Mutating a nanobody against an HMA domain

The target is an HMA domain-containing protein from Candidatus Collierbacteria.

Target sequence: MKINNLSFLINDMHCKSCIKIIEATLSEIPGVKITDSDFKKKTVSITYNIDTTTPEILINTIKEIGYKAEIV

Starting nanobody, numbered sequentially along the chain: EVQLVESGGGLVQAGGSLRLSCAASGFTVSDVINTWYRQAPGKEREWVAAIFISGSIFYADSVKGRFTISRDNSKNTVYLQMNSLKPEDTAVYYCNVLDIRRGRPPRSYWGQGTQVTVSS

Modelled complex:
């Protein structure tokens, strides 16, 4: 099992409740754990299991709930 | 074929209650993330309440303590109980489903919306 770190910049996140929804949604994806989030910097950091998901799936999940993520 | 059908909207006096229903077909409501959104005229659509696959529940600050989301797996239906309604709650309410099942691209589905109007 291999775990990678990944951080997203989500500039169109404009409310504190938005970060809660983003965190909860990502946590529903198998193999993903939230490691940090910062509403003022508009960042969310995770670890993920490379056997269960990919960065592309994670970005598309954030897109499906209405936000645009960039890997930083 | 995925379908989401909202019902239960209407006109109600401030302080009143309504229960919205979102009847689903083509998937099981406990396998997906269910979210109620609302959109008032001239405003952006905003999320209101969500119930996740794990059973975790989240509310927007503006409705916390007044609204309750739930699901009935035997009827494949998600509900939004809205109490202590205010004129500011006036909007079209939409149910949304996000399918994030492993091995598939994530995909969301929307209902047609149901109007809620709260008079003062």
């Amino acid at each position: 099992m291999k775990i990678n770190n990944l951080s997203f910049l989500i500039n169109d996140m404009h409310c504190k409740s938005c970060i809660k929804i983003i965190e909860a949604t990502l946590s529903e994806i198998p193999g993903v754990k939230i490691t940090d989030s910062d509403f003022k910097k508009k960042t969310v950091s995770i670890t993920y299991n490379i056997d269960t998901t990919t960065p592309e799936i994670l970005i598309n999940t954030i897109k499906e709930i209405g936000y645009k993520a960039e890997i930083v | 074929e995925v379908q989401l059908v909202e019902s239960g909207g209407g006109l109600v006096q401030a302080g009143g209650s309504l229960r919205l229903s979102c009847a689903a077909s083509g998937f099981t409501v406990s396998d997906v993330i269910n979210t109620w959104y609302r959109q008032a005229p001239g405003k952006e659509r905003e999320w209101v309440a969500a119930i996740f696959i794990s059973g975790s529940i989240f509310y927007a600050d503006s409705v916390k303590g007044r609204f309750t989301i739930s699901r009935d797996n035997s009827k494949n239906t998600v509900y939004l109980q809205m109490n202590s309604l205010k004129p500011e709650d006036t909007a079209v309410y939409y149910c949304n489903v996000l399918d994030i099942r492993r091995g598939r691209p994530p995909r969301s589905y929307w209902g047609q919306g149901t109007q809620v109007t709260v008079s003062s």

All structures and binding changes here are computed predictions, not measurements.

The first mutant is P106L+R107N, in the binder's CDR3. P106 rests against target N60, T61 and E64, while R107 only grazes E64. Carrying these mutations, the binder is predicted to attach less firmly. No reliable pose emerges, so contacts cannot explain why, although leucine may be too bulky for position 106.

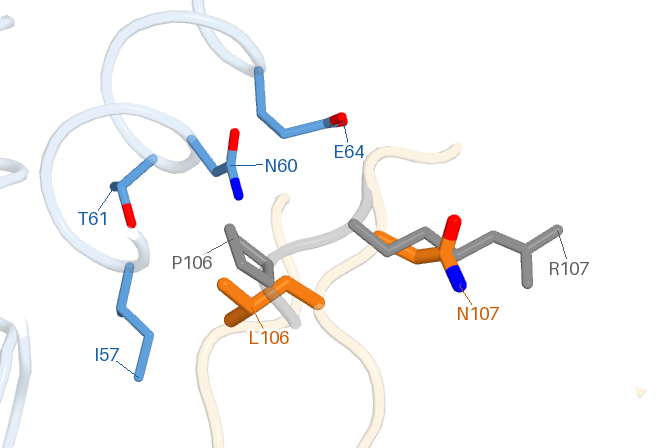
P106L+R107N overlaid on the earlier pose near target I57, N60, T61 and E64, with old side chains gray, new ones orange and target residues blue. Each close-up shows one of several predicted models, with close polar atoms joined by dashes; the text follows the consensus of the predictions, so the two can differ.

Next is I33N+R107H. In CDR1, I33 lies against target T25 and E28, and R107 is peripheral. Under this pair, predicted binding is about the same, and the starting sequence remains the working design. N33 hydrogen-bonds to target E28, but binder I53 and S54 lose hydrogen bonds to it. Binder P106 adds contacts, so gains and losses may cancel.

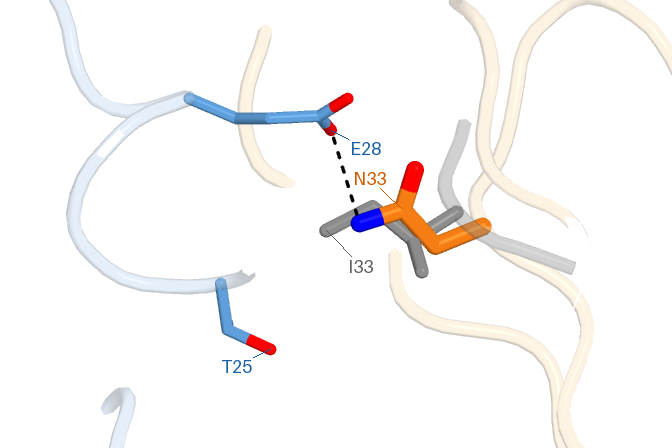
I33N beside target T25 and E28.

L98T+P106W alters two CDR3 residues that touch target E64. Put simply, the pair is expected to make the binder stick far less tightly. There is no dependable pose. Threonine offers less nonpolar surface and tryptophan demands much more room, and either could be responsible.

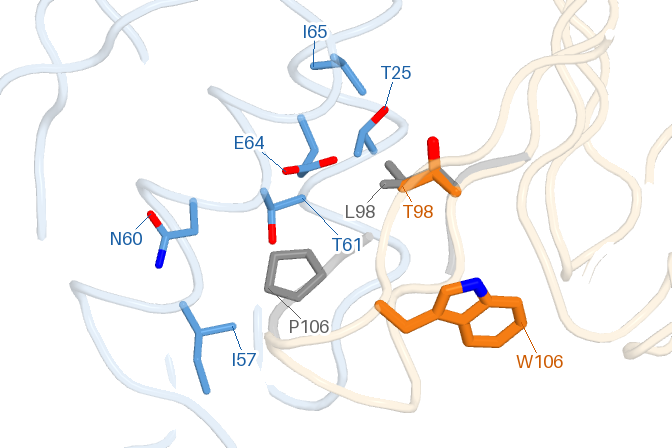
L98T+P106W overlaid on the earlier pose near target N60, T61, E64 and I65.

F52L+F58L replaces two aromatic rings in CDR2. F52 covers target I21, A24, T25 and E28, and F58 touches A24. Once both leucines are introduced, the nanobody becomes a much tighter binder in the prediction, and this is the new working design. L52 retains only A24 and E28, and L58 retains A24. Meanwhile binder W47 hydrogen-bonds to the backbone of target S17, and target K20 gains a hydrogen bond from the backbone of binder Y59 and a salt bridge with binder D61. Smaller side chains probably let this face settle against the target helix.

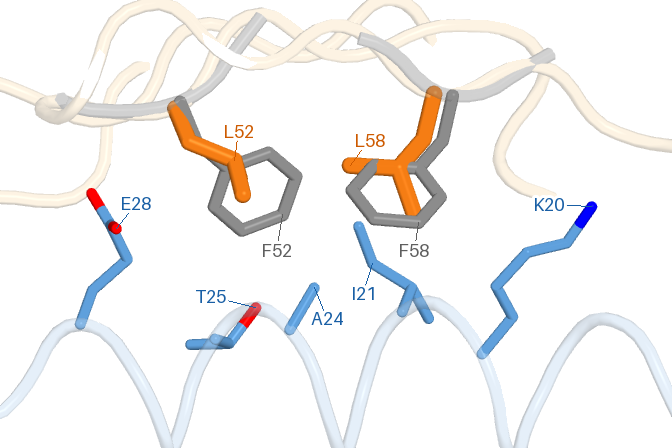
F52L+F58L along target K20, I21, A24, T25 and E28.

S54I+L58G also falls in CDR2. S54 hydrogen-bonds to target E28 through both backbone and side chain, and L58 touches target A24. The pair may render the binder far less potent at binding than the working design. No credible pose is found. Isoleucine could crowd E28, and glycine could loosen the binder's strand.

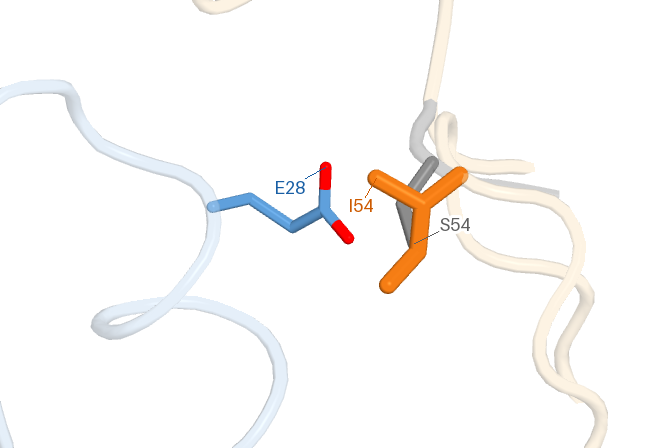
S54I beside target E28.

In I33Y+A50L, I33 starts against target T25 and E28, while A50 in CDR2 scarcely reaches target I21. In silico, these mutations should lower affinity sharply. Y33 hydrogen-bonds to the T25 backbone and L50 meets I21, but binder L58 loses target A24 and binder I100 loses E28. The added bulk may wedge the surfaces apart.

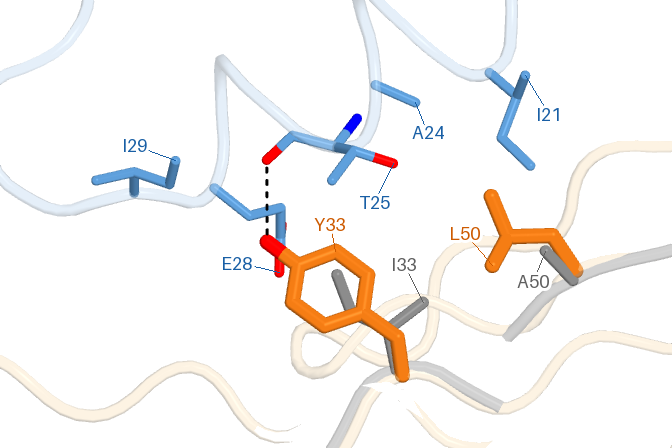
I33Y+A50L facing target I21, A24, T25 and E28.

S54L+R107F changes the serine bonded to target E28 and the arginine skimming target E64. Carrying both, the binder is expected to attach less firmly. L54 keeps only the backbone hydrogen bond, and F107 remains marginal. Both put large nonpolar groups near glutamates with little packing in return, a plausible cost.

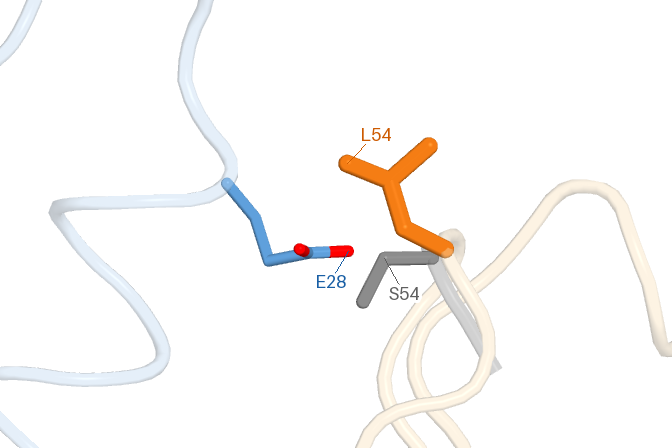
S54L beside target E28.

L58P+P106I alters the leucine on target A24 and the proline now on target N60 and T61. Under these mutations, modelled binding is worse. P58 only brushes target K20, I106 lies on T61 and E64, and binder W47 loses its hydrogen bond to target S17. Proline may distort the strand, or isoleucine may be too large at 106.

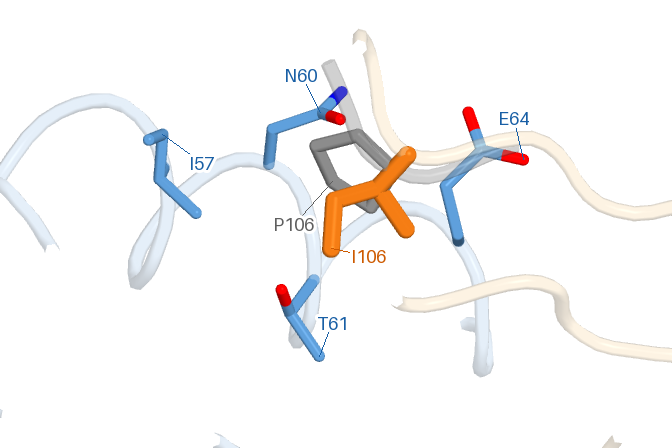
P106I near target I57, N60, T61 and E64.

In Y59T+S108D, the backbone of Y59 in CDR2 starts bonded to target K20, and S108 in CDR3 to target E64. Put simply, the pair is predicted to make the binder stick much less tightly. The pose becomes uncertain. Repulsion between aspartate and E64 is a likely cause, though Y59T may contribute.

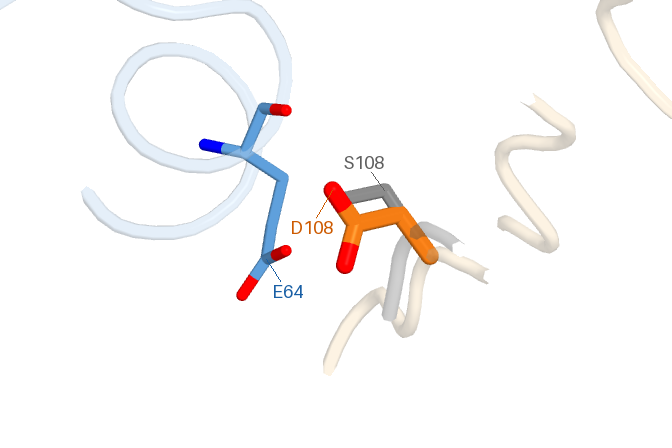
S108D beside target E64.

I33Y+L52I changes two residues that meet target E28, with I33 also on T25 and L52 on A24. Once it is introduced, the nanobody becomes a far weaker binder by prediction, with no trustworthy pose. Tyrosine at 33 is suspect because it appears in an earlier setback, but isoleucine's branch near the backbone could also disturb position 52.

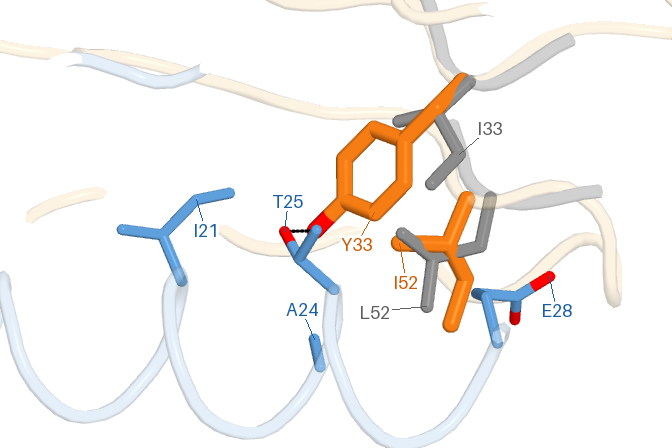
I33Y+L52I facing target I21, A24, T25 and E28.

S54T+P106A alters the serine bonded to target E28 and the proline on target N60 and T61. The pair may render the binder more potent at binding, and on that prediction it becomes the working design. T54 keeps only the backbone bond to E28, so the side-chain bond appears dispensable. A106 touches T61 and hydrogen-bonds to it through the backbone. Binder P105 now reaches target I57 and N60, and binder L98 reaches I65, although binder L58 leaves A24 and I100 leaves E28. Alanine is small and has the backbone NH that proline lacks, which may seat CDR3 better, but its effect is not isolated.

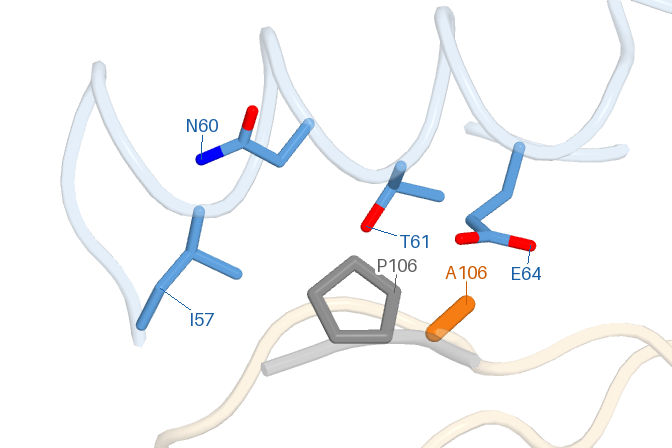
P106A near target I57, N60, T61 and E64.

In L52Y+I100P, L52 starts on target A24 and E28, and I100 in CDR3 on target I29. In silico, the pair should lower affinity. Y52 keeps the same partners, P100 trades I29 for E28, and binder R101 forms a salt bridge with E28. However, binder W47 pulls away from target S17 and K20, suggesting that a ring at 52 may prop that side open.

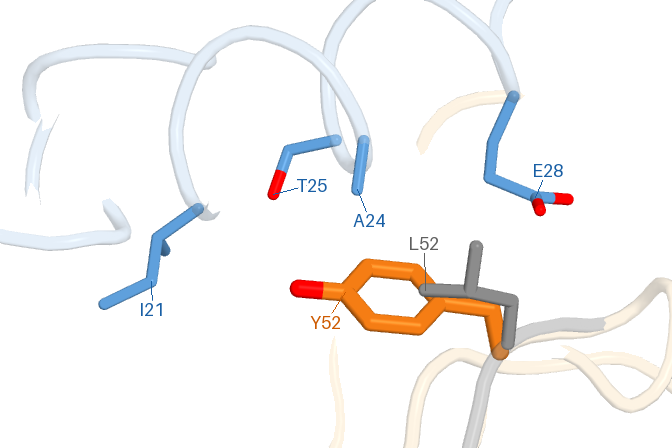
L52Y facing target I21, A24, T25 and E28.

I33V+I53T changes I33, on target T25 and E28, and I53 in CDR2, which lies against E28 and bonds to it through the backbone. Carrying this pair, the binder is predicted to attach less firmly. T53 adds a hydrogen bond to E28, but V33 loses T25, and binder L52 and T54 lose their hold on E28. Binder K64 also approaches target K20, so charge repulsion may compound the thinner packing.

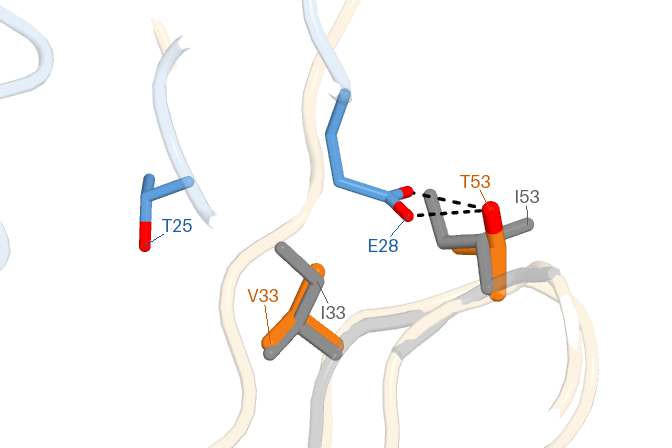
I33V+I53T beside target T25 and E28.

L98F+R104P falls in CDR3, where L98 touches target E64 and I65 and R104 just reaches target I57. Under these mutations, computed binding is far worse. F98 extends to T25 and T61, but P104 makes no lasting contact and binder P105 leaves target I57 and N60. The larger ring or the stiffer backbone may displace the loop.

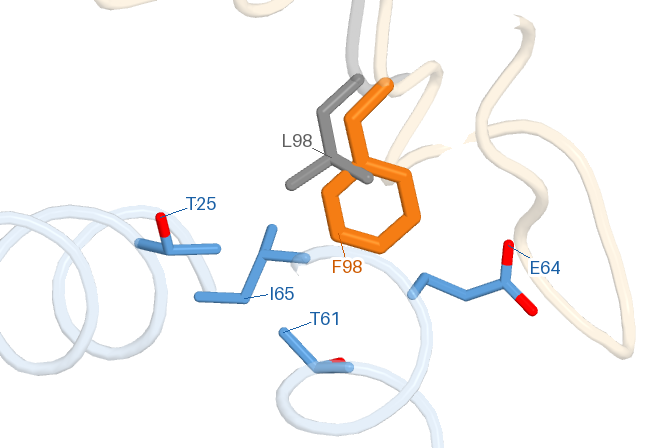
L98F among target T25, T61, E64 and I65.

I33L+T54H alters I33, on target T25 and E28, and T54, whose backbone bonds to E28. Put simply, it is expected to make the binder stick less tightly. L33 keeps only T25, H54 swaps the backbone bond for a side-chain one, and binder L52 loses E28. The fit around this glutamate seems sensitive to shape.

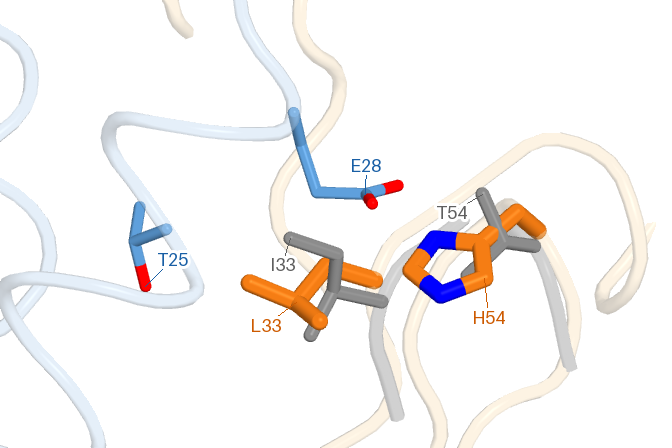
I33L+T54H beside target T25 and E28.

I33R+R102G changes the same isoleucine and a CDR3 arginine at the fringe of target D51 and T52. Once it is introduced, the nanobody is predicted to be neither a tighter nor a weaker binder, and the working design stays. R33 touches target I21, hydrogen-bonds to T25 and forms a salt bridge with E28, while G102 remains marginal. Binder T54 loses its backbone bond to E28, perhaps offsetting the gain.

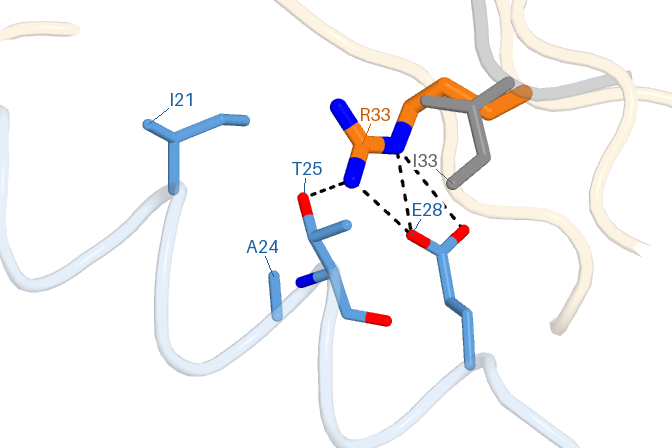
I33R facing target I21, A24, T25 and E28.

I33T+I53Y replaces two isoleucines that lie against target E28. The pair may render the binder far less potent at binding than the working design. T33 has no persistent target contact, Y53 bonds to the E28 backbone, and binder A106 shifts its hydrogen bond from target T61 to N60. Lost packing at 33 could matter, as could bulk at 53.

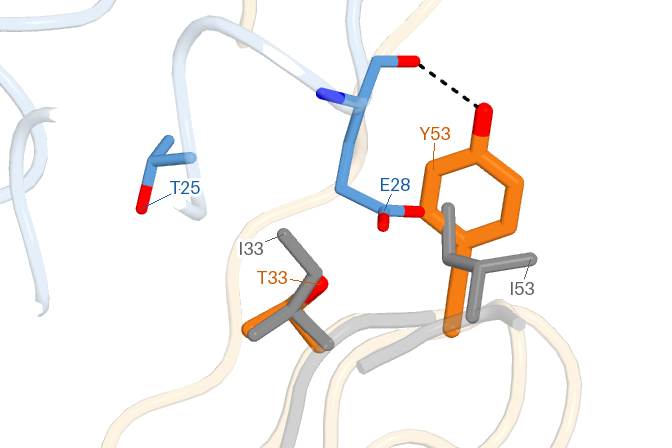
I33T+I53Y beside target T25 and E28.

In I53R+I100M, I53 starts against target E28 and I100 against target I29. In silico, the pair should lower affinity. R53 forms a salt bridge with E28, and M100 spans E28 and I29. Yet binder T54 loses its bond to E28, and binder L98 and P105 lose target I65 and I57. The longer side chains may gain local contacts at the expense of the wider fit.

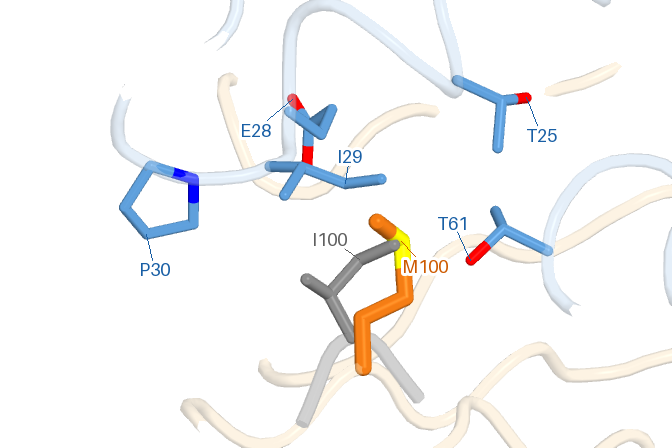
I100M near target T25, E28, I29, P30 and T61.

The best design overall carries F52L+S54T+F58L+P106A. It is predicted to bind far better than the starting nanobody, with moderate confidence in the modelled interface.

Final sequence: EVQLVESGGGLVQAGGSLRLSCAASGFTVSDVINTWYRQAPGKEREWVAAILITGSILYADSVKGRFTISRDNSKNTVYLQMNSLKPEDTAVYYCNVLDIRRGRPARSYWGQGTQVTVSS

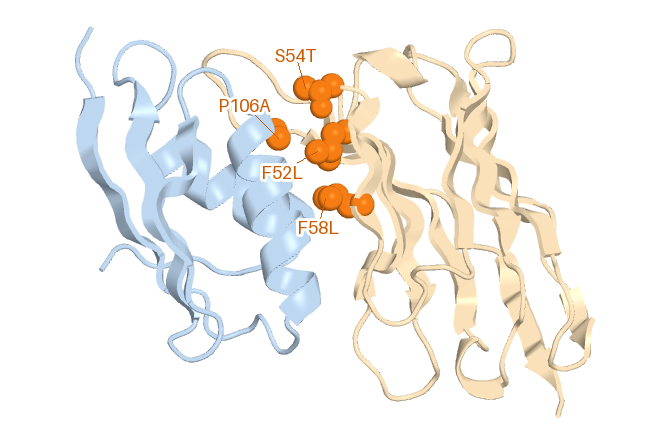
The final complex, with the target pale blue, the binder pale orange and the side chains that differ from the start as orange spheres.

The predictions favor a close fit to two helical stretches of this target, though paired mutations leave individual preferences tentative. Along target S17 to E28, they favor leucines over rings at binder 52 and 58, with W47, Y59 and D61 engaging target S17 and K20. Around target E28, they favor isoleucine at binder 53 and a small polar residue at 54, both bonding through the backbone. Isoleucine suits binder 33, where asparagine and arginine also appear tolerated, and binder 100, against target I29.

Along target I57 to I65, the predictions favor binder L98 and P105 for nonpolar packing, a small alanine at 106 against target T61, and the neutral hydroxyl of S108 beside target E64. They disfavor designs with bulk at binder 50, 54 or 106, tyrosine at 33, glycine or proline at 58, or a negative charge facing target E64. Extra hydrogen bonds and salt bridges to target E28 bring no predicted gain when contacts elsewhere are lost.